# Changing a minibinder against acylphosphatase

Target, acylphosphatase: MAAARRIGGGIAKELISVDFEVFGRVQGVFFRKYTKKKATELNLVGWVKNTDMNTVVGQVQGEKSNISTMKQWLKHTGSKRSHIDRCEFKNENKITSLTFASFDIVK

Starting minibinder: SLRRQIRQVRRQIHQLLRQNEQLQEQEEQVEQGPQTGRARRQLRRLGRQINQVLQRYERLRARNLALRREYRRQQQQGHHHHQ

Predicted complex (target, then binder):
């Protein structure tokens, strides 16, 4: 169900949860695939999907510094063939435990 | 009807997105292999094909958004069109 309370066994790190929506040419360009790859590399959990409005939305959770890195990737990098017009972040807050076991593409 | 047109455009978008993903998968496979002269020519060809698909997708994306705006406008007017 929930991830373990502490990862790595050290001093507790600040965990962040944030929702995102990416606008631009972001469907059909492996954006979701590379989002999952990047999030997994950063030890982040959550989900990502395409919308009927041709955007990509999701939620990402994990250690604060890795969330910051992920936000920069979502704003400025994306997949090779993508073109990001903008990225909106919402519901960013501190959390005490992860609510997902992994980062997955849904739908 | 607008509903029918929206459904048709969405199907076309899904087809283009699948086509483009297949081309990009081929591109990744070539990029992971030896970078010979043949491989470079194949990458240029795949790049052109991908760009063509993305151009068609952009036109359909614009059409999809326009149709959705028109549909919303008609629903807000509460109209009964003479067919």
């Amino acid at each position: 169900m929930a991830a373990a309370r502490r990862i790595g066994g050290g001093i507790a790190k600040e965990l962040i949860s944030v929702d995102f929506e990416v606008f631009g040419r972001v469907q059909g360009v492996f954006f979701r695939k590379y989002t999952k790859k990047k999030a997994t590399e950063l030890n982040l959990v959550g989900w990502v999907k395409n919308t009927d409005m041709n955007t990509v939305v999701g939620q990402v959770q994990g250690e604060k510094s890795n969330i910051s890195t992920m936000k920069q990737w979502l704003k400025h990098t994306g997949s090779k063939r993508s073109h990001i017009d903008r990225c909106e972040f919402k519901n960013e807050n501190k959390i005490t435990s992860l609510t997902f076991a992994s980062f997955d593409i849904v739908k | 009807s607008l509903r029918r047109q929206i459904r048709q455009v969405r199907r076309q978008i899904h087809q283009l997105l699948r086509q483009n993903e297949q081309l990009q998968e081929q591109e990744e496979q070539v990029e992971q292999g030896p970078q010979t002269g043949r491989a470079r020519r194949q990458l240029r060809r795949l790049g052109r094909q991908i760009n063509q698909v993305l151009q068609r997708y952009e036109r359909l994306r614009a059409r999809n958004l326009a149709l959705r705006r028109e549909y919303r406008r008609q629903q807000q007017q509460g109209h009964h069109h003479h067919q």

Every structure and outcome here is a computed prediction, not a measurement.

## Aspartate for Glu21, tyrosine for Glu25

Q: Binder Glu21 lies against target Gly28 and Phe30 and forms a salt bridge with Arg32; binder Glu25 grazes target Phe30. How do aspartate in place of Glu21 and tyrosine in place of Glu25 affect affinity?

A: Predicted affinity decreases, so the starting design remains the parent sequence. The variant cannot be placed reliably. Aspartate may be too short, or tyrosine too bulky.

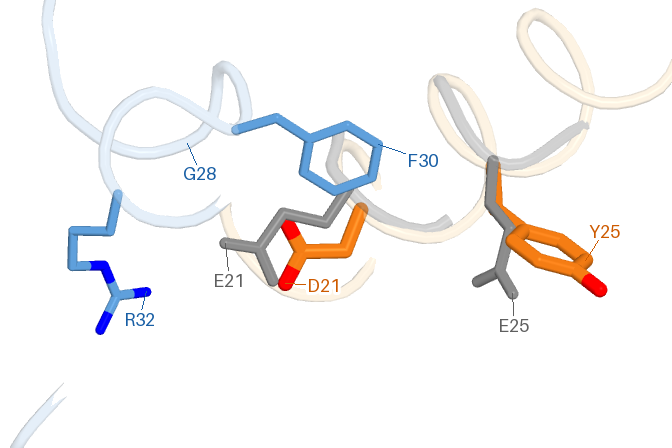
Asp21 and Tyr25 (orange) overlay the old side chains (gray) in the parent's pose, beside target Gly28, Phe30 and Arg32 (blue). The close-ups each come from a single predicted structure, whose polar contacts are dashed; the text goes by what most predictions agree on, which may be fewer bonds.

## Tyrosine for Glu21, threonine for Tyr57

Q: Binder Glu21 pairs with target Arg32, while binder Tyr57 brushes target Arg25, Gln27 and Asn54. Do tyrosine in place of Glu21 and threonine in place of Tyr57 improve, impair or maintain binding?

A: They are predicted to maintain it, and the parent sequence stays. Tyr21 meets target Gly28 and Phe30 without the salt bridge, Thr57 makes no lasting contact, and binder Arg10 and Leu17 lose contacts. The aromatic ring may compensate.

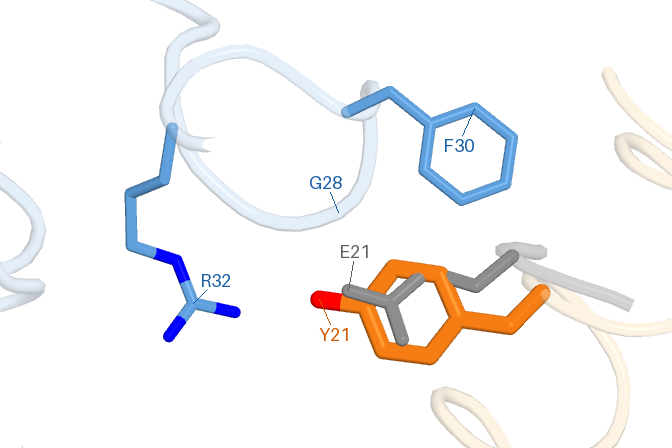
Tyrosine replaces Glu21 near target Gly28, Phe30 and Arg32.

## Leucine for Glu21, valine for Leu54

Q: Binder Glu21 bridges to target Arg32, and binder Leu54 rests against target Arg25. What should we expect from leucine in place of Glu21 and valine in place of Leu54?

A: Binding is expected to diminish, and neither change is kept. No dependable pose emerges; lost charge or valine's shorter reach could be responsible.

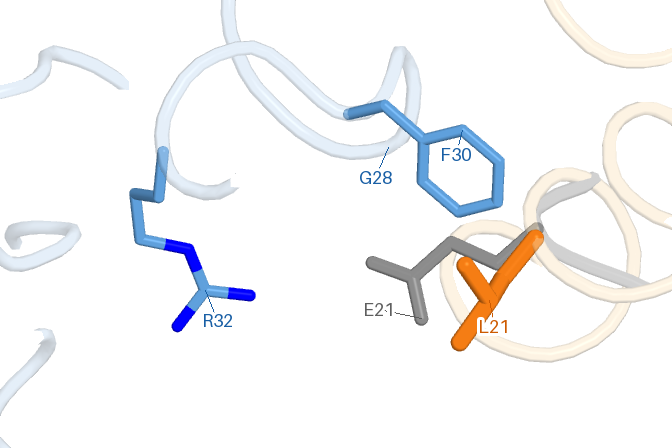
Leucine replaces Glu21, overlaid on the parent's pose near target Gly28, Phe30 and Arg32.

## Aspartate for Glu31, leucine for Ile50

Q: Binder Glu31 pairs with target Lys80, and binder Ile50 leans on target Arg81. What happens to affinity with aspartate in place of Glu31 and leucine in place of Ile50?

A: Computed affinity falls, so the parent sequence stands. The binding geometry is uncertain. Charge and hydrophobicity are conserved, suggesting that length or branching matters.

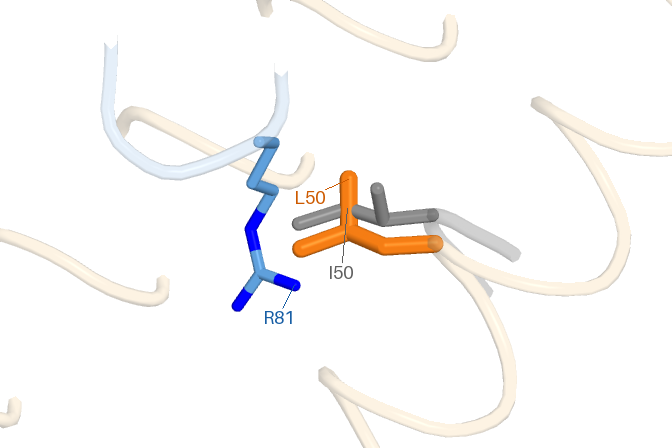
Leucine replaces Ile50 beside target Arg81.

## Serine for Glu25, arginine for Gln42

Q: Binder Glu25 skims target Phe30, and binder Gln42 has no persistent target contact. Do serine in place of Glu25 and arginine in place of Gln42 strengthen, weaken or preserve binding?

A: They are predicted to strengthen it, and both enter the parent sequence. Ser25 still only skims Phe30, and Arg42 finds no steady partner, so the contacts do not explain the gain.

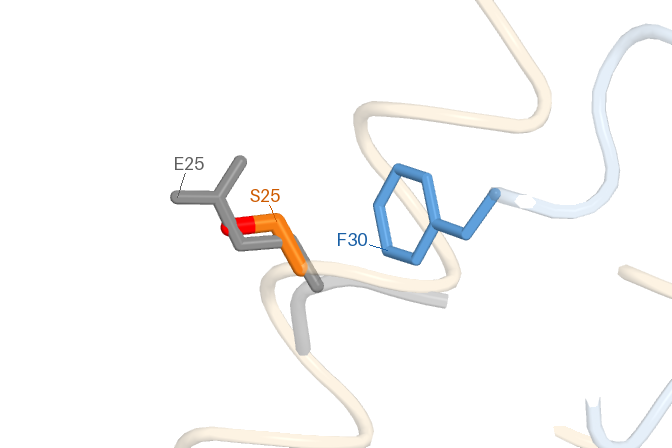
Serine replaces Glu25 beside target Phe30.

## Valine for Ile13

Q: Binder Ile13 just reaches target Asn54. What is the expected effect of valine in place of Ile13?

A: Weaker binding is expected, so Ile13 stays. Valine has no steady target contact, and packing disappears between binder Arg10 and target Asp52, and between binder Tyr57 and target Arg25. Isoleucine's extra carbon may help seat other side chains.

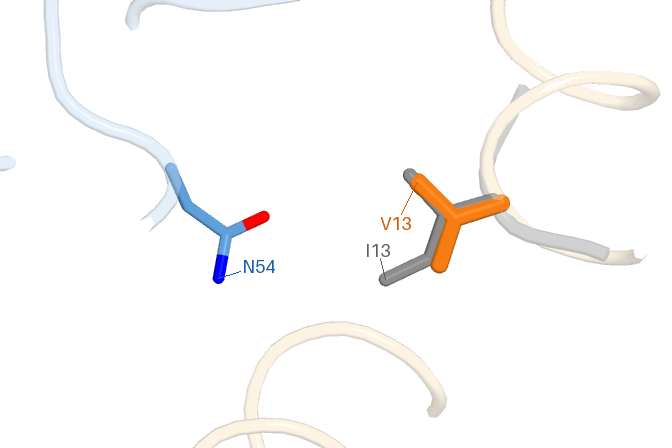
Valine replaces Ile13 near target Asn54.

## Aspartate for Glu21, leucine for Glu27

Q: Binder Glu21 pairs with target Arg32, and binder Glu27 with target Lys80 and Arg81. How does affinity respond to aspartate in place of Glu21 and leucine in place of Glu27?

A: Predicted affinity drops sharply, and both changes are discarded. There is no trustworthy pose, but shortening one acid and removing another plausibly weakens attraction to these basic residues.

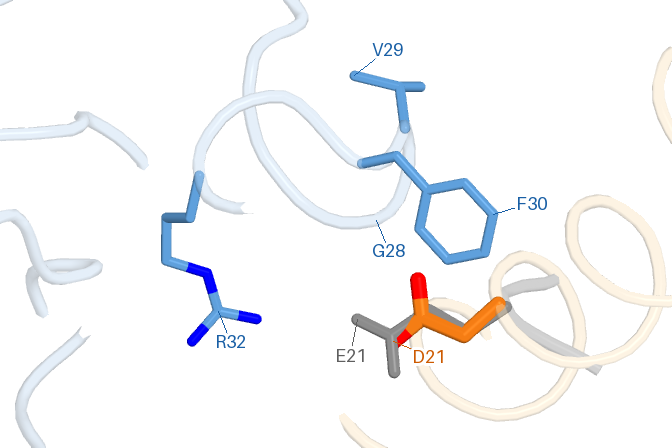
Aspartate replaces Glu21, overlaid on the parent's pose near target Gly28, Val29, Phe30 and Arg32.

## Glutamate for Leu54

Q: Binder Leu54 sits against target Arg25. Does glutamate in place of Leu54 improve, impair or maintain binding?

A: It greatly impairs modelled binding, so leucine remains. The variant has no convincing placement. Although glutamate could pair with arginine, this position probably needs nonpolar packing, and burying a charge is costly.

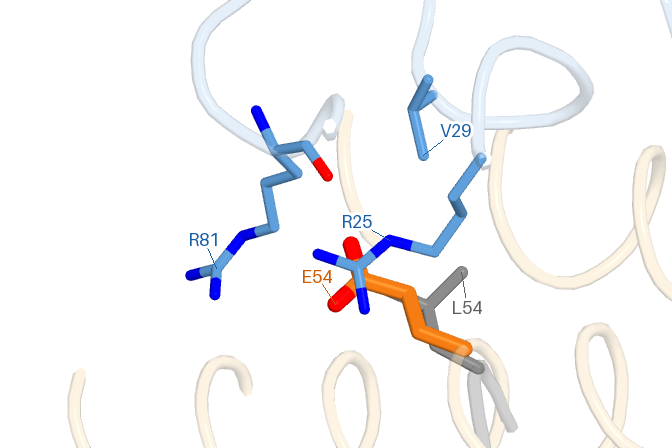
Glutamate replaces Leu54, overlaid on the parent's pose near target Arg25, Val29 and Arg81.

## Phenylalanine for Glu58, histidine for Arg61

Q: Binder Glu58 lies along target Arg25 in a salt bridge. Binder Arg61 touches target Gly24 and Asn54, hydrogen-bonding to the glycine's backbone. What do you expect from phenylalanine in place of Glu58 and histidine in place of Arg61?

A: Binding is expected to diminish greatly, and the parent sequence holds. The pose is unresolved. Losing the acid beside Arg25 may matter, though either change could contribute.

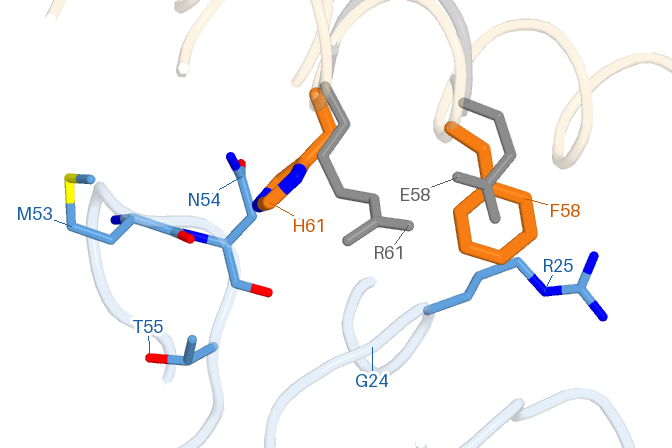
Phe58 and His61 are overlaid on the parent's pose near target Gly24, Arg25 and Asn54.

## Lysine for Arg68

Q: Binder Arg68 rests on target Asp52 and Met53. How does lysine in place of Arg68 affect affinity?

A: Computed affinity falls steeply, so arginine is retained. No reliable complex emerges. Both residues are positive, which suggests that arginine's reach or flat guanidinium group matters.

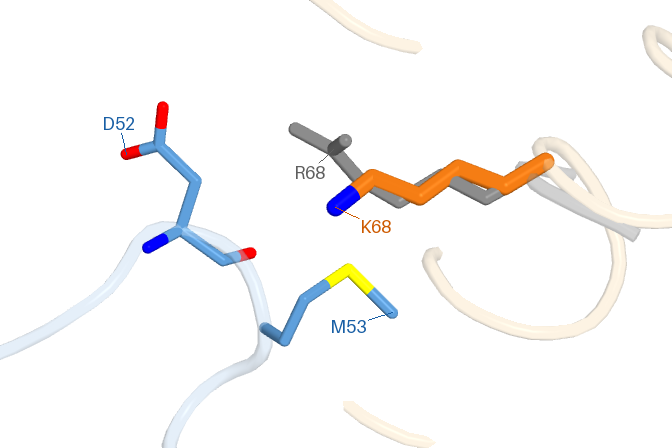
Lysine replaces Arg68, overlaid on the parent's pose near target Asp52 and Met53.

## Alanine for Arg61

Q: Binder Arg61 hydrogen-bonds to target Gly24 and touches Asn54. Does alanine in place of Arg61 strengthen, weaken or preserve binding?

A: Predicted binding is about the same, and the parent sequence keeps arginine. Ala61 fits against target Asn54 with a backbone hydrogen bond. That may offset losing the Gly24 contact and some packing by binder Arg10, Gln24 and Tyr57.

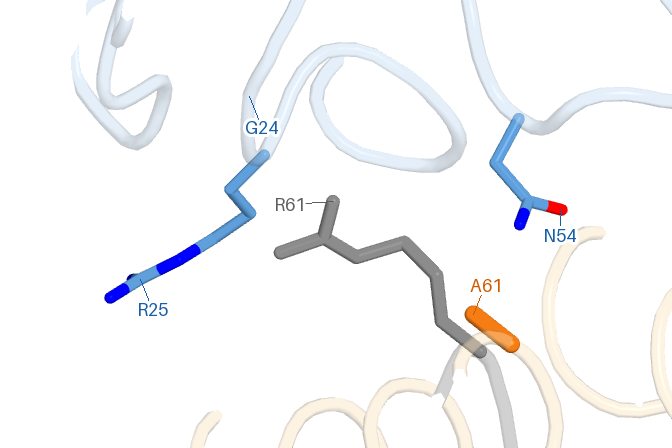
Alanine replaces Arg61 near target Gly24, Arg25 and Asn54.

## Isoleucine for Leu17

Q: Binder Leu17 lies against target Gln27 and Gly28. Briefly, what is the expected effect of isoleucine in place of Leu17?

A: Much stronger binding is expected, and Ile17 joins the parent sequence. It touches the same residues, while binder Arg61 gains a salt bridge with target Asp85. Branching nearer the backbone may fit this surface better.

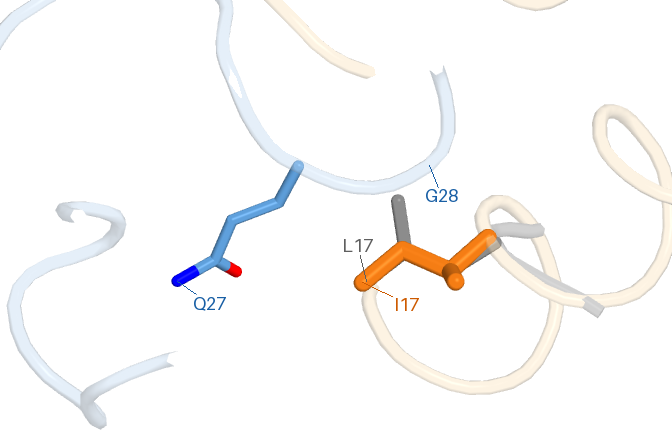
Isoleucine replaces Leu17 beside target Gln27 and Gly28.

## Arginine for Glu27

Q: Binder Glu27 forms salt bridges with target Lys80 and Arg81. What does arginine in place of Glu27 do to affinity?

A: Predicted affinity decreases greatly, so Glu27 stays. The variant cannot be positioned with confidence; repulsion from these positive residues is the likely cause.

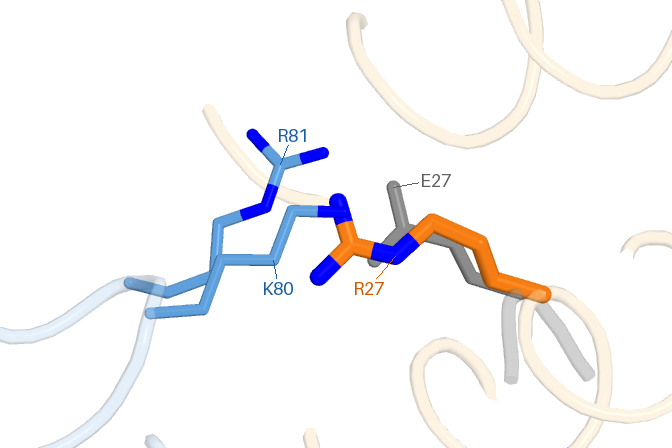
Arginine replaces Glu27, overlaid on the parent's pose near target Lys80 and Arg81.

## Histidine for Arg10, arginine for Glu28

Q: Binder Arg10 pairs with target Asp52. Binder Glu28 touches target Phe30, pairs with Lys33 and hydrogen-bonds to Tyr34. Do histidine in place of Arg10 and arginine in place of Glu28 improve, impair or maintain binding?

A: They severely impair modelled binding, and neither is kept. His10 only grazes Asp52. Arg28 still meets Phe30 but puts positive charge beside Lys33. Either lost salt bridge, or the repulsion, could contribute.

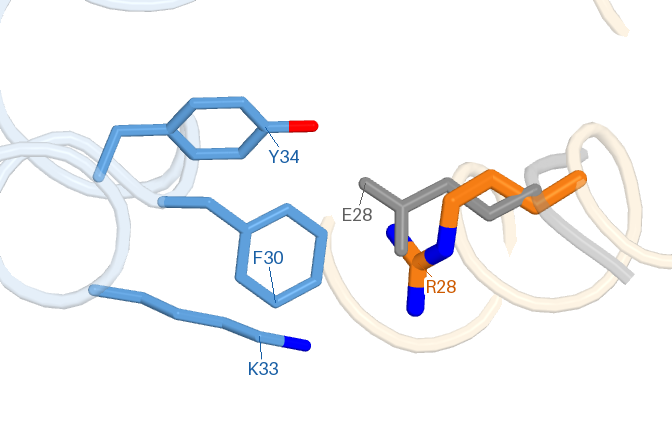
Arginine replaces Glu28 near target Phe30, Lys33 and Tyr34.

## Serine for Asn20, alanine for Arg61

Q: Binder Asn20 hydrogen-bonds to the backbone of target Gly28; binder Arg61 contacts target Gly24, Asn54 and Asp85. What should we expect from serine in place of Asn20 and alanine in place of Arg61?

A: Enhanced binding is expected, and both enter the parent sequence. Ser20 keeps the Gly28 bond, and Ala61 meets Asn54 with a backbone hydrogen bond. Binder Gln24 and Asn51 gain hydrogen bonds to target Gly28 and Arg81, respectively, while binder Tyr57 loses its packing against target Arg25. Smaller side chains may let the helices settle better. Alanine alone is neutral in an earlier parent, but neither change is isolated in this one.

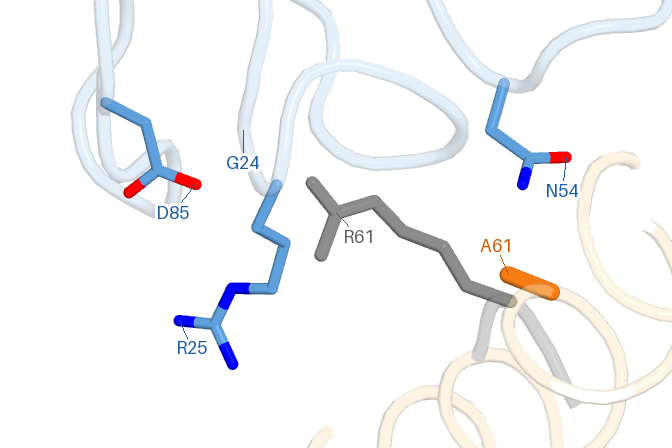
Alanine replaces Arg61 near target Gly24, Arg25, Asn54 and Asp85.

## Lysine for Glu21

Q: Binder Glu21 still touches target Gly28 and Phe30 and pairs with Arg32. How does lysine in place of Glu21 affect affinity?

A: Computed affinity decreases, so glutamate remains. Lys21 keeps the packing but probably repels Arg32. Binder Gln24 also loses contact with target Val29, and binder Glu28 with target Phe30 and Tyr34.

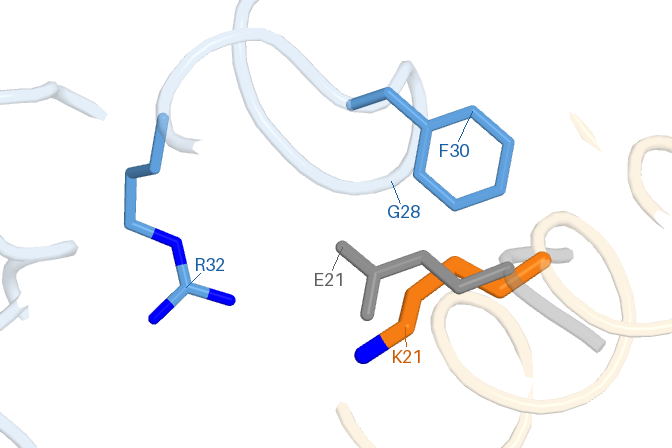
Lysine replaces Glu21 near target Gly28, Phe30 and Arg32.

## Lysines for Glu21 and Glu27

Q: Binder Glu21 bridges to target Arg32, and binder Glu27 to target Lys80 and Arg81. Does lysine in place of each strengthen, weaken or preserve binding?

A: Predicted binding is far weaker, and the parent sequence stands. Lys21 scarcely reaches target Gly28, Lys27 sits near the positive Arg81, and binder Gln24 and Glu28 lose packing. Repulsion may be displacing the first helix.

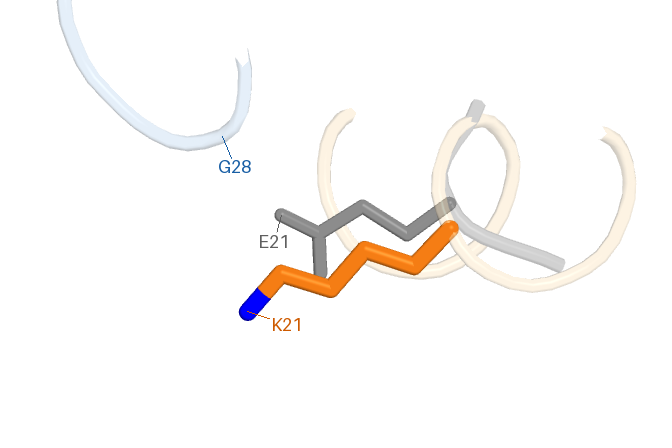
Lysine replaces Glu21 near target Gly28, with the parent overlaid on the variant's pose.

## What this target wants

The best design carries Ile17, Ser20, Ser25, Arg42 and Ala61. It has a confidently modelled interface and is predicted to bind far better than the start.

Final sequence: SLRRQIRQVRRQIHQLIRQSEQLQSQEEQVEQGPQTGRARRRLRRLGRQINQVLQRYERLAARNLALRREYRRQQQQGHHHHQ

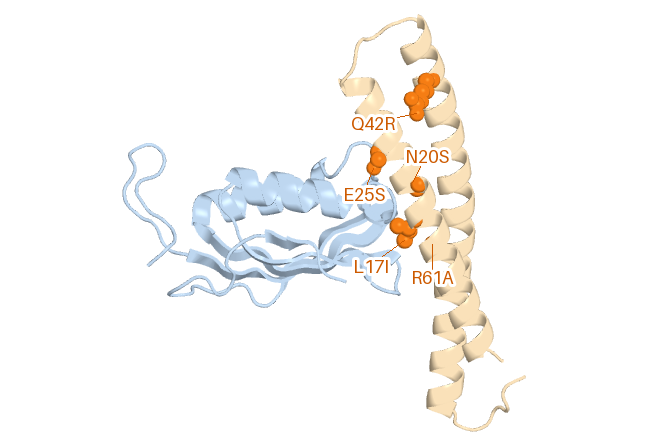
The final complex shows the target in pale blue and the binder in pale orange, with changed side chains as orange spheres.

The predictions favor an acidic face on the binder's first helix: Glu21 opposite target Arg32, Glu27 opposite Lys80 and Arg81, Glu28 opposite Lys33, and Glu31 opposite Lys80. Reversing the charge at position 21 or 27 alone lowers predicted binding, although tyrosine at 21 is tolerated alongside Thr57. Binder Arg10 supplies the complementary charge for target Asp52.

Around target Gly28, they favor isoleucine at binder position 17, with Ser20 and Gln24 hydrogen-bonding to the target's backbone. On the second helix, they favor keeping nonpolar Ile50 and Leu54, Glu58 beside target Arg25, and Arg68 against target Met53. Alanine suffices at binder position 61.

The predictions argue against positive residues on the acidic face, glutamate at binder position 54, and seemingly mild swaps such as valine for Ile13 or lysine for Arg68.